Scientist: The surface this antibody Fv covers is a patch of helices and the adjoining C-terminal tail of its target, an LpdD-like chaperone-like domain-containing protein from Clostridia.

The target is: MINKIYGVGKYAVSMSVHITTGNGLAVFISGGERPHLGGVALASPSAEIDGQQLSSCDLWTLTVPGHKDAQLAQKIAKKLCTALGEPVSVSLGVHIEHATMDEIKLLCNNVEAAADLFLKEYLKKD

The starting Fv is: VH: EVQLVESGGGLVQPGGSLRLSCAASGFTFDTNRMHWVRQAPGKGLEWVGWILPGVSITDYADSVKGRFTISADTSKNTAYLQMNSLRAEDTAVYYCARKKSALDYWGQGTLVTVSS VL: DIQMTQSPSSLSASVGDRVTITCRASQDIGSKLAWYQQKPGKAPKLLIYSASNLQSGVPSRFSGSGSGTDFTLTISSLQPEDFATYYCQQNDYTPLTFGQGTKVEIK

This is the structural model for those sequences.
């Protein structure tokens, strides 16, 4: 299991990754003041058509009502699946009470930065 | 069917900049790691860095970190190597290559000469 | 960084000879080693991947063996078109690193 933390204070994001031996990743992302589960996404590699790829992966998304974490979970699942070429599930819940638009953007950026940090380290080894 | 074509090489003065292009065809560009490898005249091969185009993740050799930037335009199936603060020791033929288990397909190379 | 050391630096052999080139990694890389052939003025060409797998289109006289730290490229019967420089390369960790090369000359 690999763990990454990005950001400070109430903007900190924790990313935990369980690796199956080359056959997929299970990812849990939480952060903010009240970590929870707000959305789940699964991404799986798509087939090529005529040397042109219309999508790098197929996506499935589940939303917890009242939460919009599912769009971010989908974005991260797609990023990791595209990068690794294997199925990826992302369960995600990040929340700050009465967040401003700037705080929401910072938290989303920290989620993406955690994913990028994981990928950069993980892709060092073939 | 797989083709990689480098372009943009030339003569540049020390401290100058140059941008190389690597046009790719015949495979899914977004999901394949693209590498830059260089070879100084009469010398061996040196890895420069890589990009995964679909997610724009990069890494670099220590010798070029901070001076070189790898990017990609997935709509054009093209990778780029932006070289800044060039030095004489950057003089080399620059290759782009696709990596699977190994660097299985290479472009023809483009020569960069850094000289006063 | 993983250092790759090739031996010999150069060799001369006759057509039909069995040629052996060795490569040593500074740490265990499993089977994540490739061999390339490069002719003057040309890009490198992949011969062997994953230590022992022959790349499509490469003649069967080329073979690779080894795992861990010690690897070998063998040309079972040298042909005139095999006059080239050969490089090993580890694919286990970035930075990807190459051996210094072995120049094969025909007597």
């Amino acid at each position: 299991m690999i763990n990454k933390i990005y950001g400070v204070g109430k903007y900190a994001v924790s990313m935990s990754v369980h690796i199956t031996t080359g056959n997929g990743l299970a990812v849990f992302i939480s952060g903010g003041e009240r970590p929870h589960l707000g959305g789940v996404a699964l991404a799986s590699p798509s087939a090529e058509i005529d040397g042109q790829q219309l999508s790098s992966c197929d996506l499935w998304t589940l939303t917890v009502p009242g939460h919009k974490d599912a769009q971010l979970a989908q974005k991260i699942a797609k990023k990791l699946c595209t990068a690794l070429g294997e199925p990826v599930s992302v369960s995600l819940g990040v929340h700050i009470e009465h967040a401003t638009m700037d705080e929401i953007k910072l938290l989303c950026n920290n989620v993406e930065a955690a994913a990028d940090l994981f990928l950069k380290e993980y892709l060092k080894k073939d | 069917e797989v083709q990689l074509v480098e372009s943009g090489g030339g003569l540049v003065q020390p401290g100058g900049s140059l941008r190389l292009s690597c046009a790719a065809s015949g495979f899914t560009f977004d999901t394949n790691r693209m590498h830059w490898v260089r070879q100084a005249p009469g010398k061996g091969l040196e890895w420069v860095g890589w990009i995964l185009p679909g997610v724009s993740i990069t890494d670099y050799a220590d010798s070029v970190k901070g001076r070189f930037t790898i990017s990609a335009d997935t709509s054009k199936n093209t990778a780029y190597l932006q070289m800044n603060s060039l030095r004489a020791e950057d003089t080399a033929v620059y290759y782009c290559a696709r990596k699977k288990s190994a660097l299985d397909y290479w472009g023809q190379g483009t020569l960069v000469t850094v000289s006063s | 960084d993983i250092q790759m050391t090739q031996s010999p630096s150069s060799l001369s052999a006759s057509v039909g000879d069995r040629v052996t080139i060795t490569c040593r990694a500074s740490q265990d890389i499993g089977s994540k080693l490739a061999w390339y052939q490069q002719k003057p003025g040309k890009a490198p060409k992949l011969l062997i991947y994953s230590a022992s797998n022959l790349q499509s289109g490469v003649p069967s006289r080329f073979s690779g063996s080894g795992s861990g730290t010690d690897f070998t490229l063998t040309i079972s019967s040298l042909q005139p078109e095999d006059f080239a420089t050969y490089y090993c390369q580890q694919n286990d960790y970035t930075p990807l690193t190459f051996g210094q090369g072995t120049k094969v000359e025909i007597k």

Colleague: All structures and binding outcomes here are computed predictions, with no experimental measurement behind them. Numbering runs sequentially along each chain rather than following an antibody scheme. Each variant is made from, and compared with, the best design so far, the baseline.

Scientist: Light-chain Asn91 only grazes target Asp126. What does N91Y do?

Colleague: Predicted affinity rises sharply, and this becomes the baseline. The tyrosine also just grazes Asp126, whose salt bridge with heavy-chain Arg33 gives way to one with light-chain Lys32. Heavy-chain Thr28 leaves target Gln53. The ring may help position the tail, though its direct contact explains little.

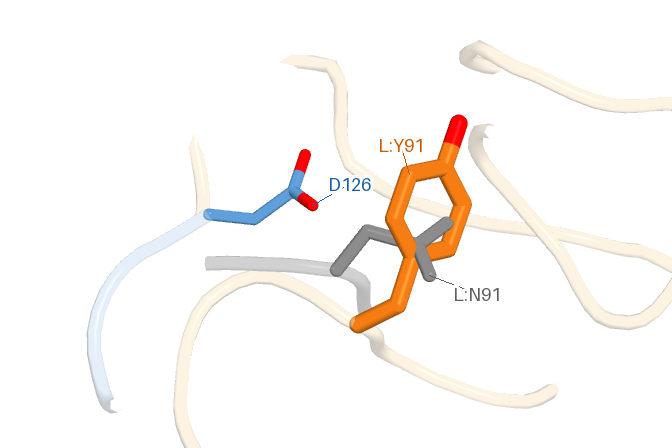
Light-chain N91Y beside target Asp126, with the old side chain gray, the new one orange and target residues blue. Throughout, dashed lines are the polar contacts of just the one model drawn; the text goes by what most predictions agree on, which may be fewer bonds.

Scientist: Heavy-chain Ile57 rests against target Asp116, Leu119 and Lys120. How does I57V fare?

Colleague: It is predicted to be harmless, and the baseline stays. Valine loses Asp116 but keeps Leu119 and Lys120, which may be enough. Heavy-chain Thr31 meets target Ser55, while heavy-chain Asp59 loses its salt bridge to target Lys124.

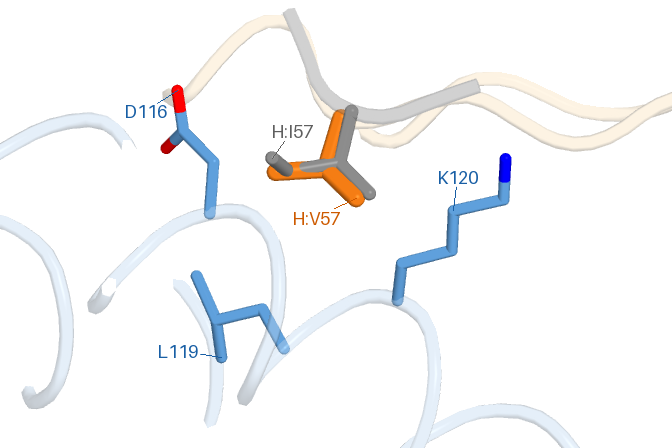
Heavy-chain I57V with target Asp116, Leu119 and Lys120.

Scientist: In the baseline, heavy-chain Asp59 makes that bridge and touches target Lys120. What about D59T?

Colleague: The modelled interface deteriorates, so aspartate stays. Threonine makes no lasting target contact, perhaps because a neutral side chain offers these lysines less attraction.

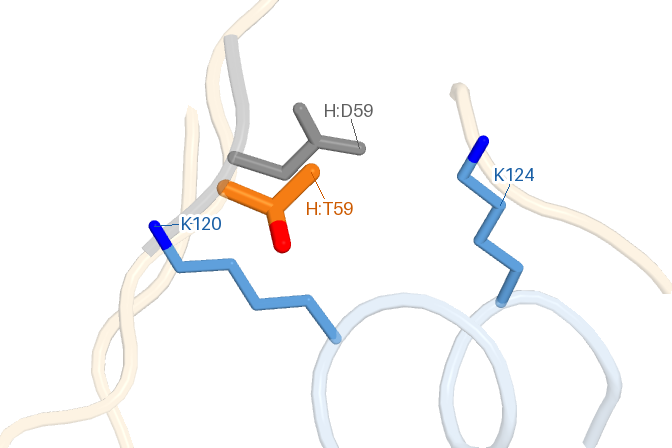
Heavy-chain D59T with target Lys120 and Lys124.

Scientist: Heavy-chain Leu52 touches target Ala83, and light-chain Tyr93 lies against target Lys124 and Lys125. What if L52P and Y93F come together?

Colleague: That variant is expected to be a much weaker binder and is dropped. It cannot be placed reliably on the target. Proline might distort CDR-H2, or the tyrosine hydroxyl might matter, but neither edit is isolated.

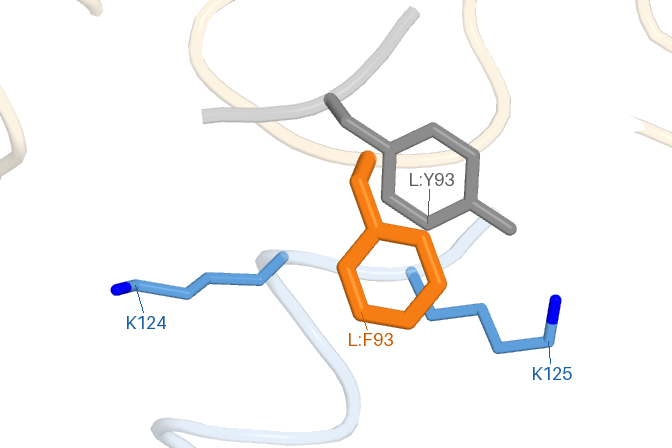
Light-chain Y93F with target Lys124 and Lys125.

Scientist: Light-chain Gly30 has no consistent contact with the target. What happens with G30R?

Colleague: Predicted affinity holds about level, and glycine stays. Arginine hydrogen-bonds to the backbone of target Asp126 but sits near the similarly positive target Lys125. Light-chain Lys32 gives up those same interactions, and light-chain Asp92 loses its salt bridge to Lys125, so this looks like a trade.

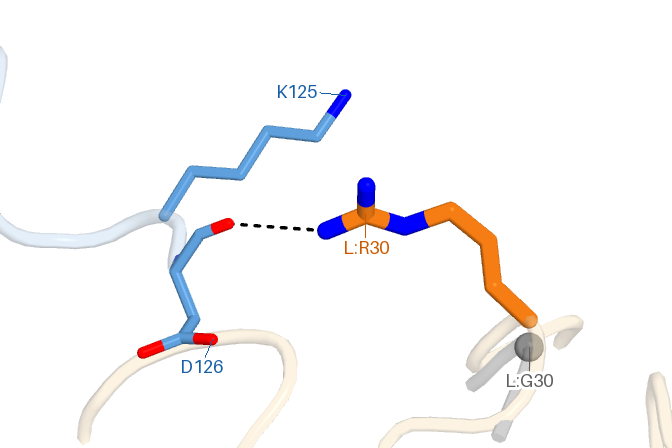
Light-chain G30R with target Lys125 and Asp126.

Scientist: Heavy-chain Arg33 lies against target Leu123 and hydrogen-bonds to its backbone. How about R33F with light-chain Y93G, at the tyrosine touching target Lys124 and Lys125?

Colleague: The pair is predicted to be very harmful and is not kept. No dependable binding arrangement emerges. Phenylalanine's side chain cannot donate that hydrogen bond, and glycine removes a ring and may loosen CDR-L3; either or both could be responsible.

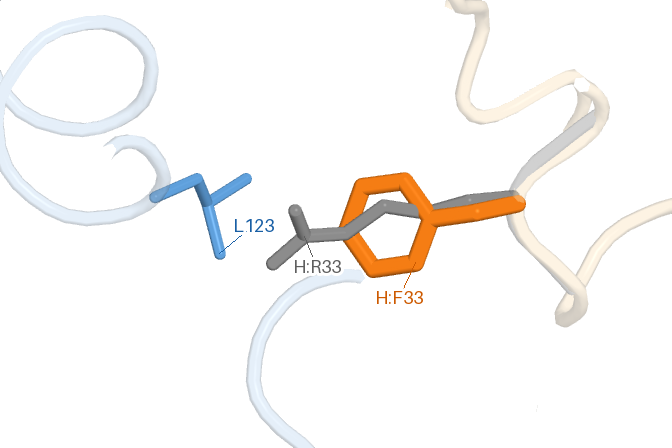
Heavy-chain R33F, overlaid on the baseline's pose, with target Leu123.

Scientist: Heavy-chain Lys99 forms a salt bridge with target Asp126. Light-chain Asp92 forms one with target Lys125, plus a backbone hydrogen bond to Asp126. What do K99Y and D92K do together?

Colleague: Predicted affinity falls steeply, so the baseline stands. The Fv's placement becomes uncertain. Disrupted charge pairing is a plausible cause, since one edit removes a charge and the other reverses one, but their shares are unknown.

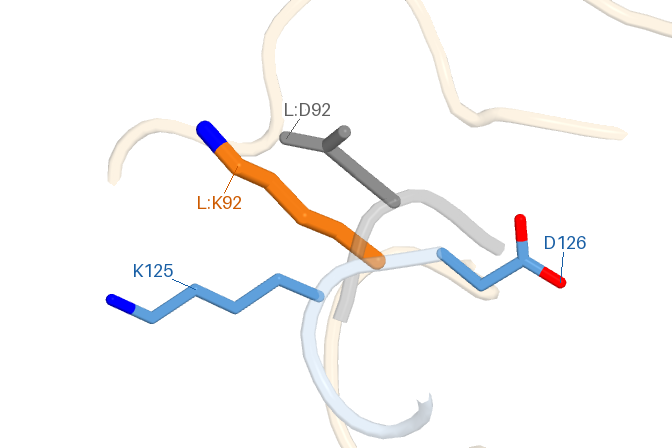
Light-chain D92K with target Lys125 and Asp126.

Scientist: Light-chain Tyr91 skims target Asp126, while light-chain Tyr93 meets target Lys124 and Lys125. And Y91Q with Y93R?

Colleague: The modelled interface deteriorates badly, and both tyrosines stay. There is no trustworthy pose to read contacts from. Losing the rings, or adding positive charge beside lysines, could each contribute.

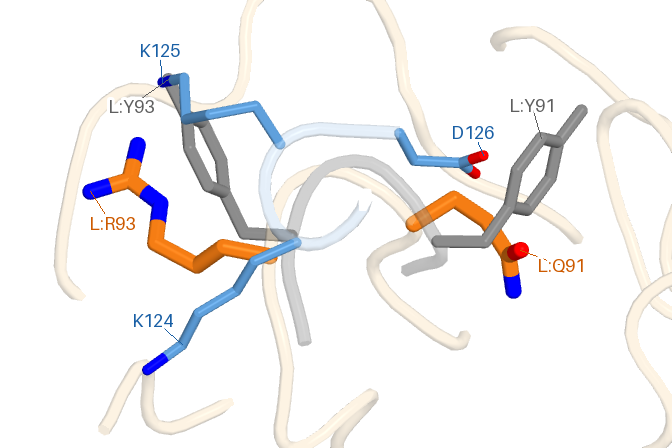
Light-chain Y91Q and Y93R with target Lys124, Lys125 and Asp126.

Scientist: Heavy-chain Thr58 makes only glancing contact with target Lys120. What does T58V change?

Colleague: It is predicted to be harmless, without displacing the baseline. The similarly sized valine is just as peripheral, suggesting that the hydroxyl matters little.

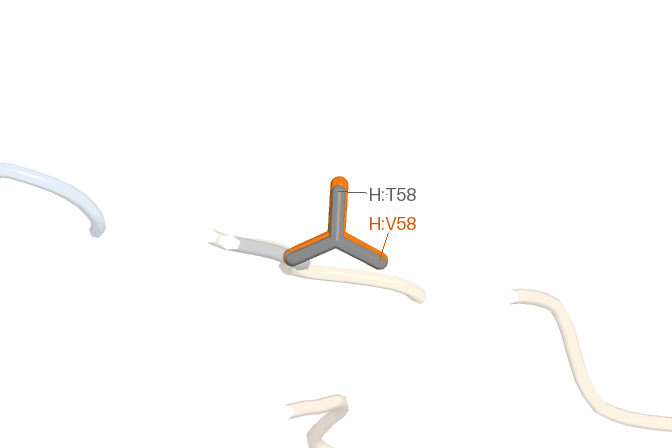
Close-up of heavy-chain T58V.

Scientist: Back at light-chain Tyr91, on the edge of target Asp126, what about Y91G?

Colleague: Predicted affinity falls a long way, and tyrosine is retained. Glycine still grazes Asp126, but light-chain Lys32 loses its salt bridge there. That fits the idea that bulk at this position organizes the tail's surroundings.

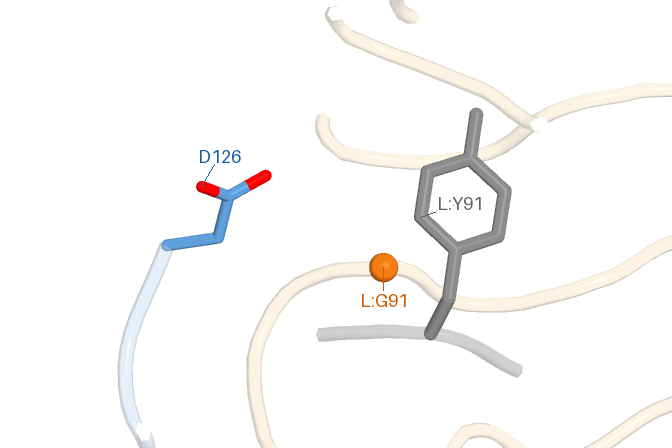
Light-chain Y91G with target Asp126.

Scientist: Heavy-chain Gly54, in CDR-H2, makes no persistent target contact. How does G54Y fare?

Colleague: The modelled interface improves, giving a new baseline. Tyrosine lies against target Lys79, Thr82 and Ala83, probably covering helix surface that glycine cannot reach. Heavy-chain Val55 swaps Thr82 for target Leu119, and the backbone of heavy-chain Thr58 gains a hydrogen bond to target Lys120.

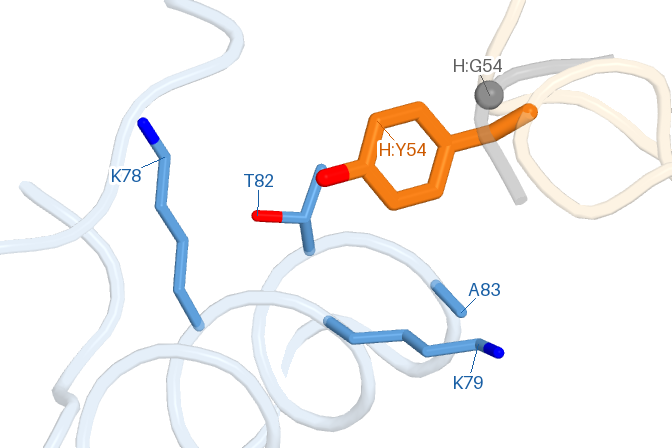
Heavy-chain G54Y with target Lys78, Lys79, Thr82 and Ala83.

Scientist: Light-chain Thr94 shares a backbone-to-backbone hydrogen bond with target Lys124. What comes of T94I?

Colleague: It is expected to bind about equally well, so the baseline stays. Isoleucine keeps the bond and adds contact with Lys124. Losses elsewhere may offset that: heavy-chain Arg33's hydrogen bond, and the salt bridges of heavy-chain Asp59 and light-chain Lys32.

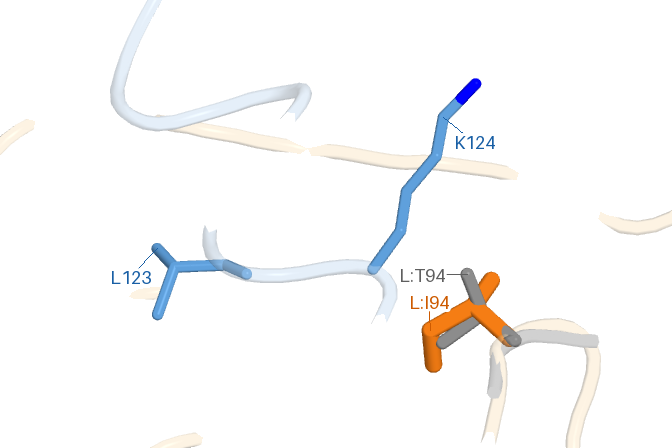
Light-chain T94I with target Leu123 and Lys124.

Scientist: Suppose that same light-chain threonine takes T94Q, alongside heavy-chain I57V, where isoleucine touches target Asp116, Leu119 and Lys120?

Colleague: The pair is predicted to be helpful, and both edits enter the baseline. Valine keeps those contacts. Glutamine keeps the backbone bond and settles against target Lys124, as does light-chain Tyr93. Heavy-chain Asp59 gains contact with Lys120 but loses its bridge to Lys124, so that bridge seems dispensable. I57V alone is neutral on an earlier baseline, which hints at glutamine or the combination, but no variant isolates T94Q.

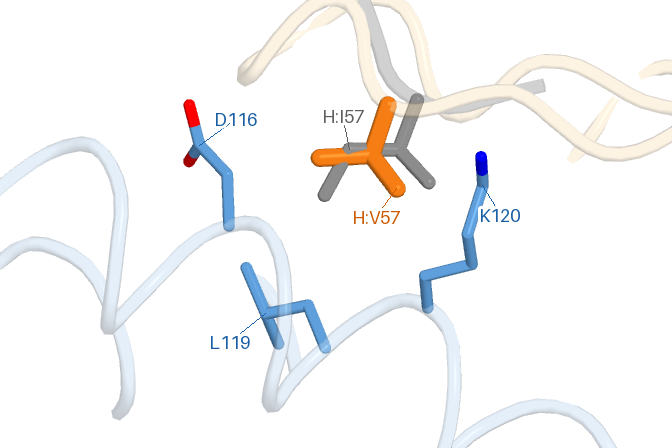
Heavy-chain I57V with target Asp116, Leu119 and Lys120.

Scientist: Heavy-chain Asp59 now just rests on target Lys120. What does D59Y do?

Colleague: This variant is expected to be a weaker binder and is set aside. Tyrosine touches target Lys120 and Lys124 and hydrogen-bonds to the Lys120 backbone. However, heavy-chain Arg33 loses its hold on target Leu123, and heavy-chain Val57 shifts from target Asp116 to Leu123. That rearrangement may cost something, as may the missing negative charge, a feature shared with D59T.

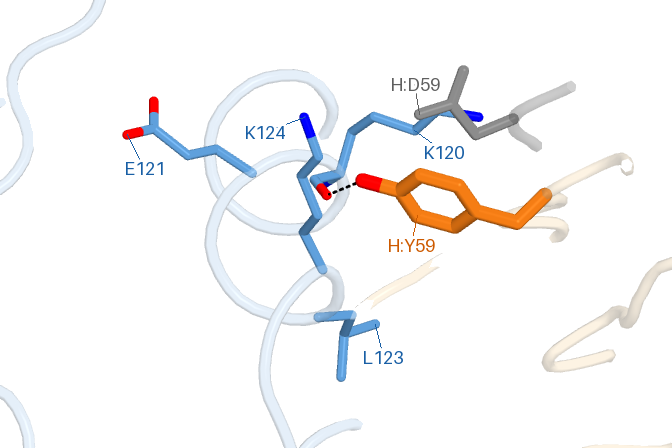
Heavy-chain D59Y with target Lys120, Glu121, Leu123 and Lys124.

Scientist: And heavy-chain R33Y, where arginine touches target Leu123 and bonds to its backbone?

Colleague: It is predicted to be very harmful, so arginine stays. Tyrosine still touches Leu123 but hydrogen-bonds to the backbone of target Ala83 instead, and heavy-chain Tyr54 loses contact with Ala83. Arginine's reach and charge probably suit the end of the target's last helix, where backbone carbonyls tend to be exposed.

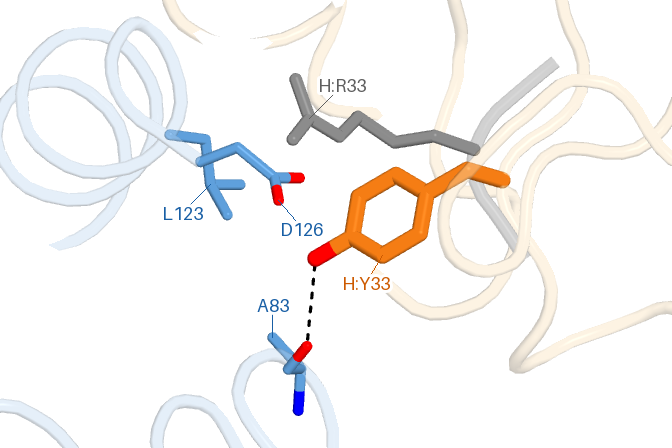
Heavy-chain R33Y with target Ala83, Leu123 and Asp126.

Scientist: In this baseline, light-chain Tyr91 sits against target Asp126. What about Y91L?

Colleague: Predicted affinity falls, and tyrosine stays. Leucine only brushes Asp126. The penalty is milder than glycine's, albeit on a different baseline, suggesting that aliphatic bulk partly substitutes for the ring.

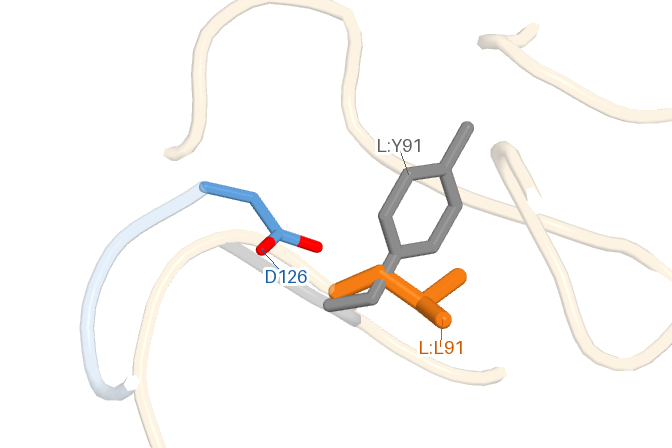
Light-chain Y91L with target Asp126.

Scientist: Which design comes out best overall?

Colleague: The one carrying heavy-chain G54Y and I57V with light-chain N91Y and T94Q. It is expected to be a much stronger binder than the start, and its interface is modelled with confidence.

Its sequence is: VH: EVQLVESGGGLVQPGGSLRLSCAASGFTFDTNRMHWVRQAPGKGLEWVGWILPYVSVTDYADSVKGRFTISADTSKNTAYLQMNSLRAEDTAVYYCARKKSALDYWGQGTLVTVSS VL: DIQMTQSPSSLSASVGDRVTITCRASQDIGSKLAWYQQKPGKAPKLLIYSASNLQSGVPSRFSGSGSGTDFTLTISSLQPEDFATYYCQQYDYQPLTFGQGTKVEIK

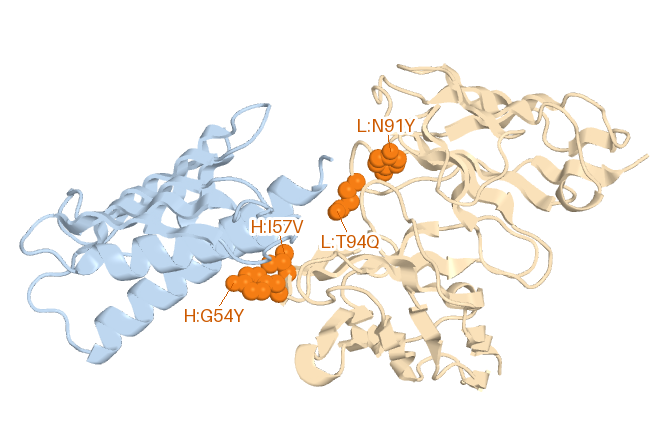
The whole final complex, with the target pale blue, the binder pale orange and side chains that differ from the start as orange spheres.

Scientist: So what does this target want from a binder?

Colleague: At the tail, the predictions favor tyrosine at light-chain 91, over asparagine, glycine or leucine. They also favor keeping complementary charges, heavy-chain Lys99 for target Asp126 and light-chain Asp92 for target Lys125, along with light-chain Tyr93, though that evidence comes only from paired edits.

On the helices, they favor tyrosine at heavy-chain 54 across target Lys79, Thr82 and Ala83, arginine at heavy-chain 33 against target Leu123, and aspartate at heavy-chain 59 near target Lys120. Heavy-chain Trp50, Leu52 and Val55 supply hydrophobic contact, and a compact valine at heavy-chain 57 works in combination with glutamine at light-chain 94.

They argue against shrinking the CDR-L3 tyrosines, disrupting the tail's charge pairs together, or replacing heavy-chain Arg33 or Asp59 with a ring, even one that makes new contacts of its own.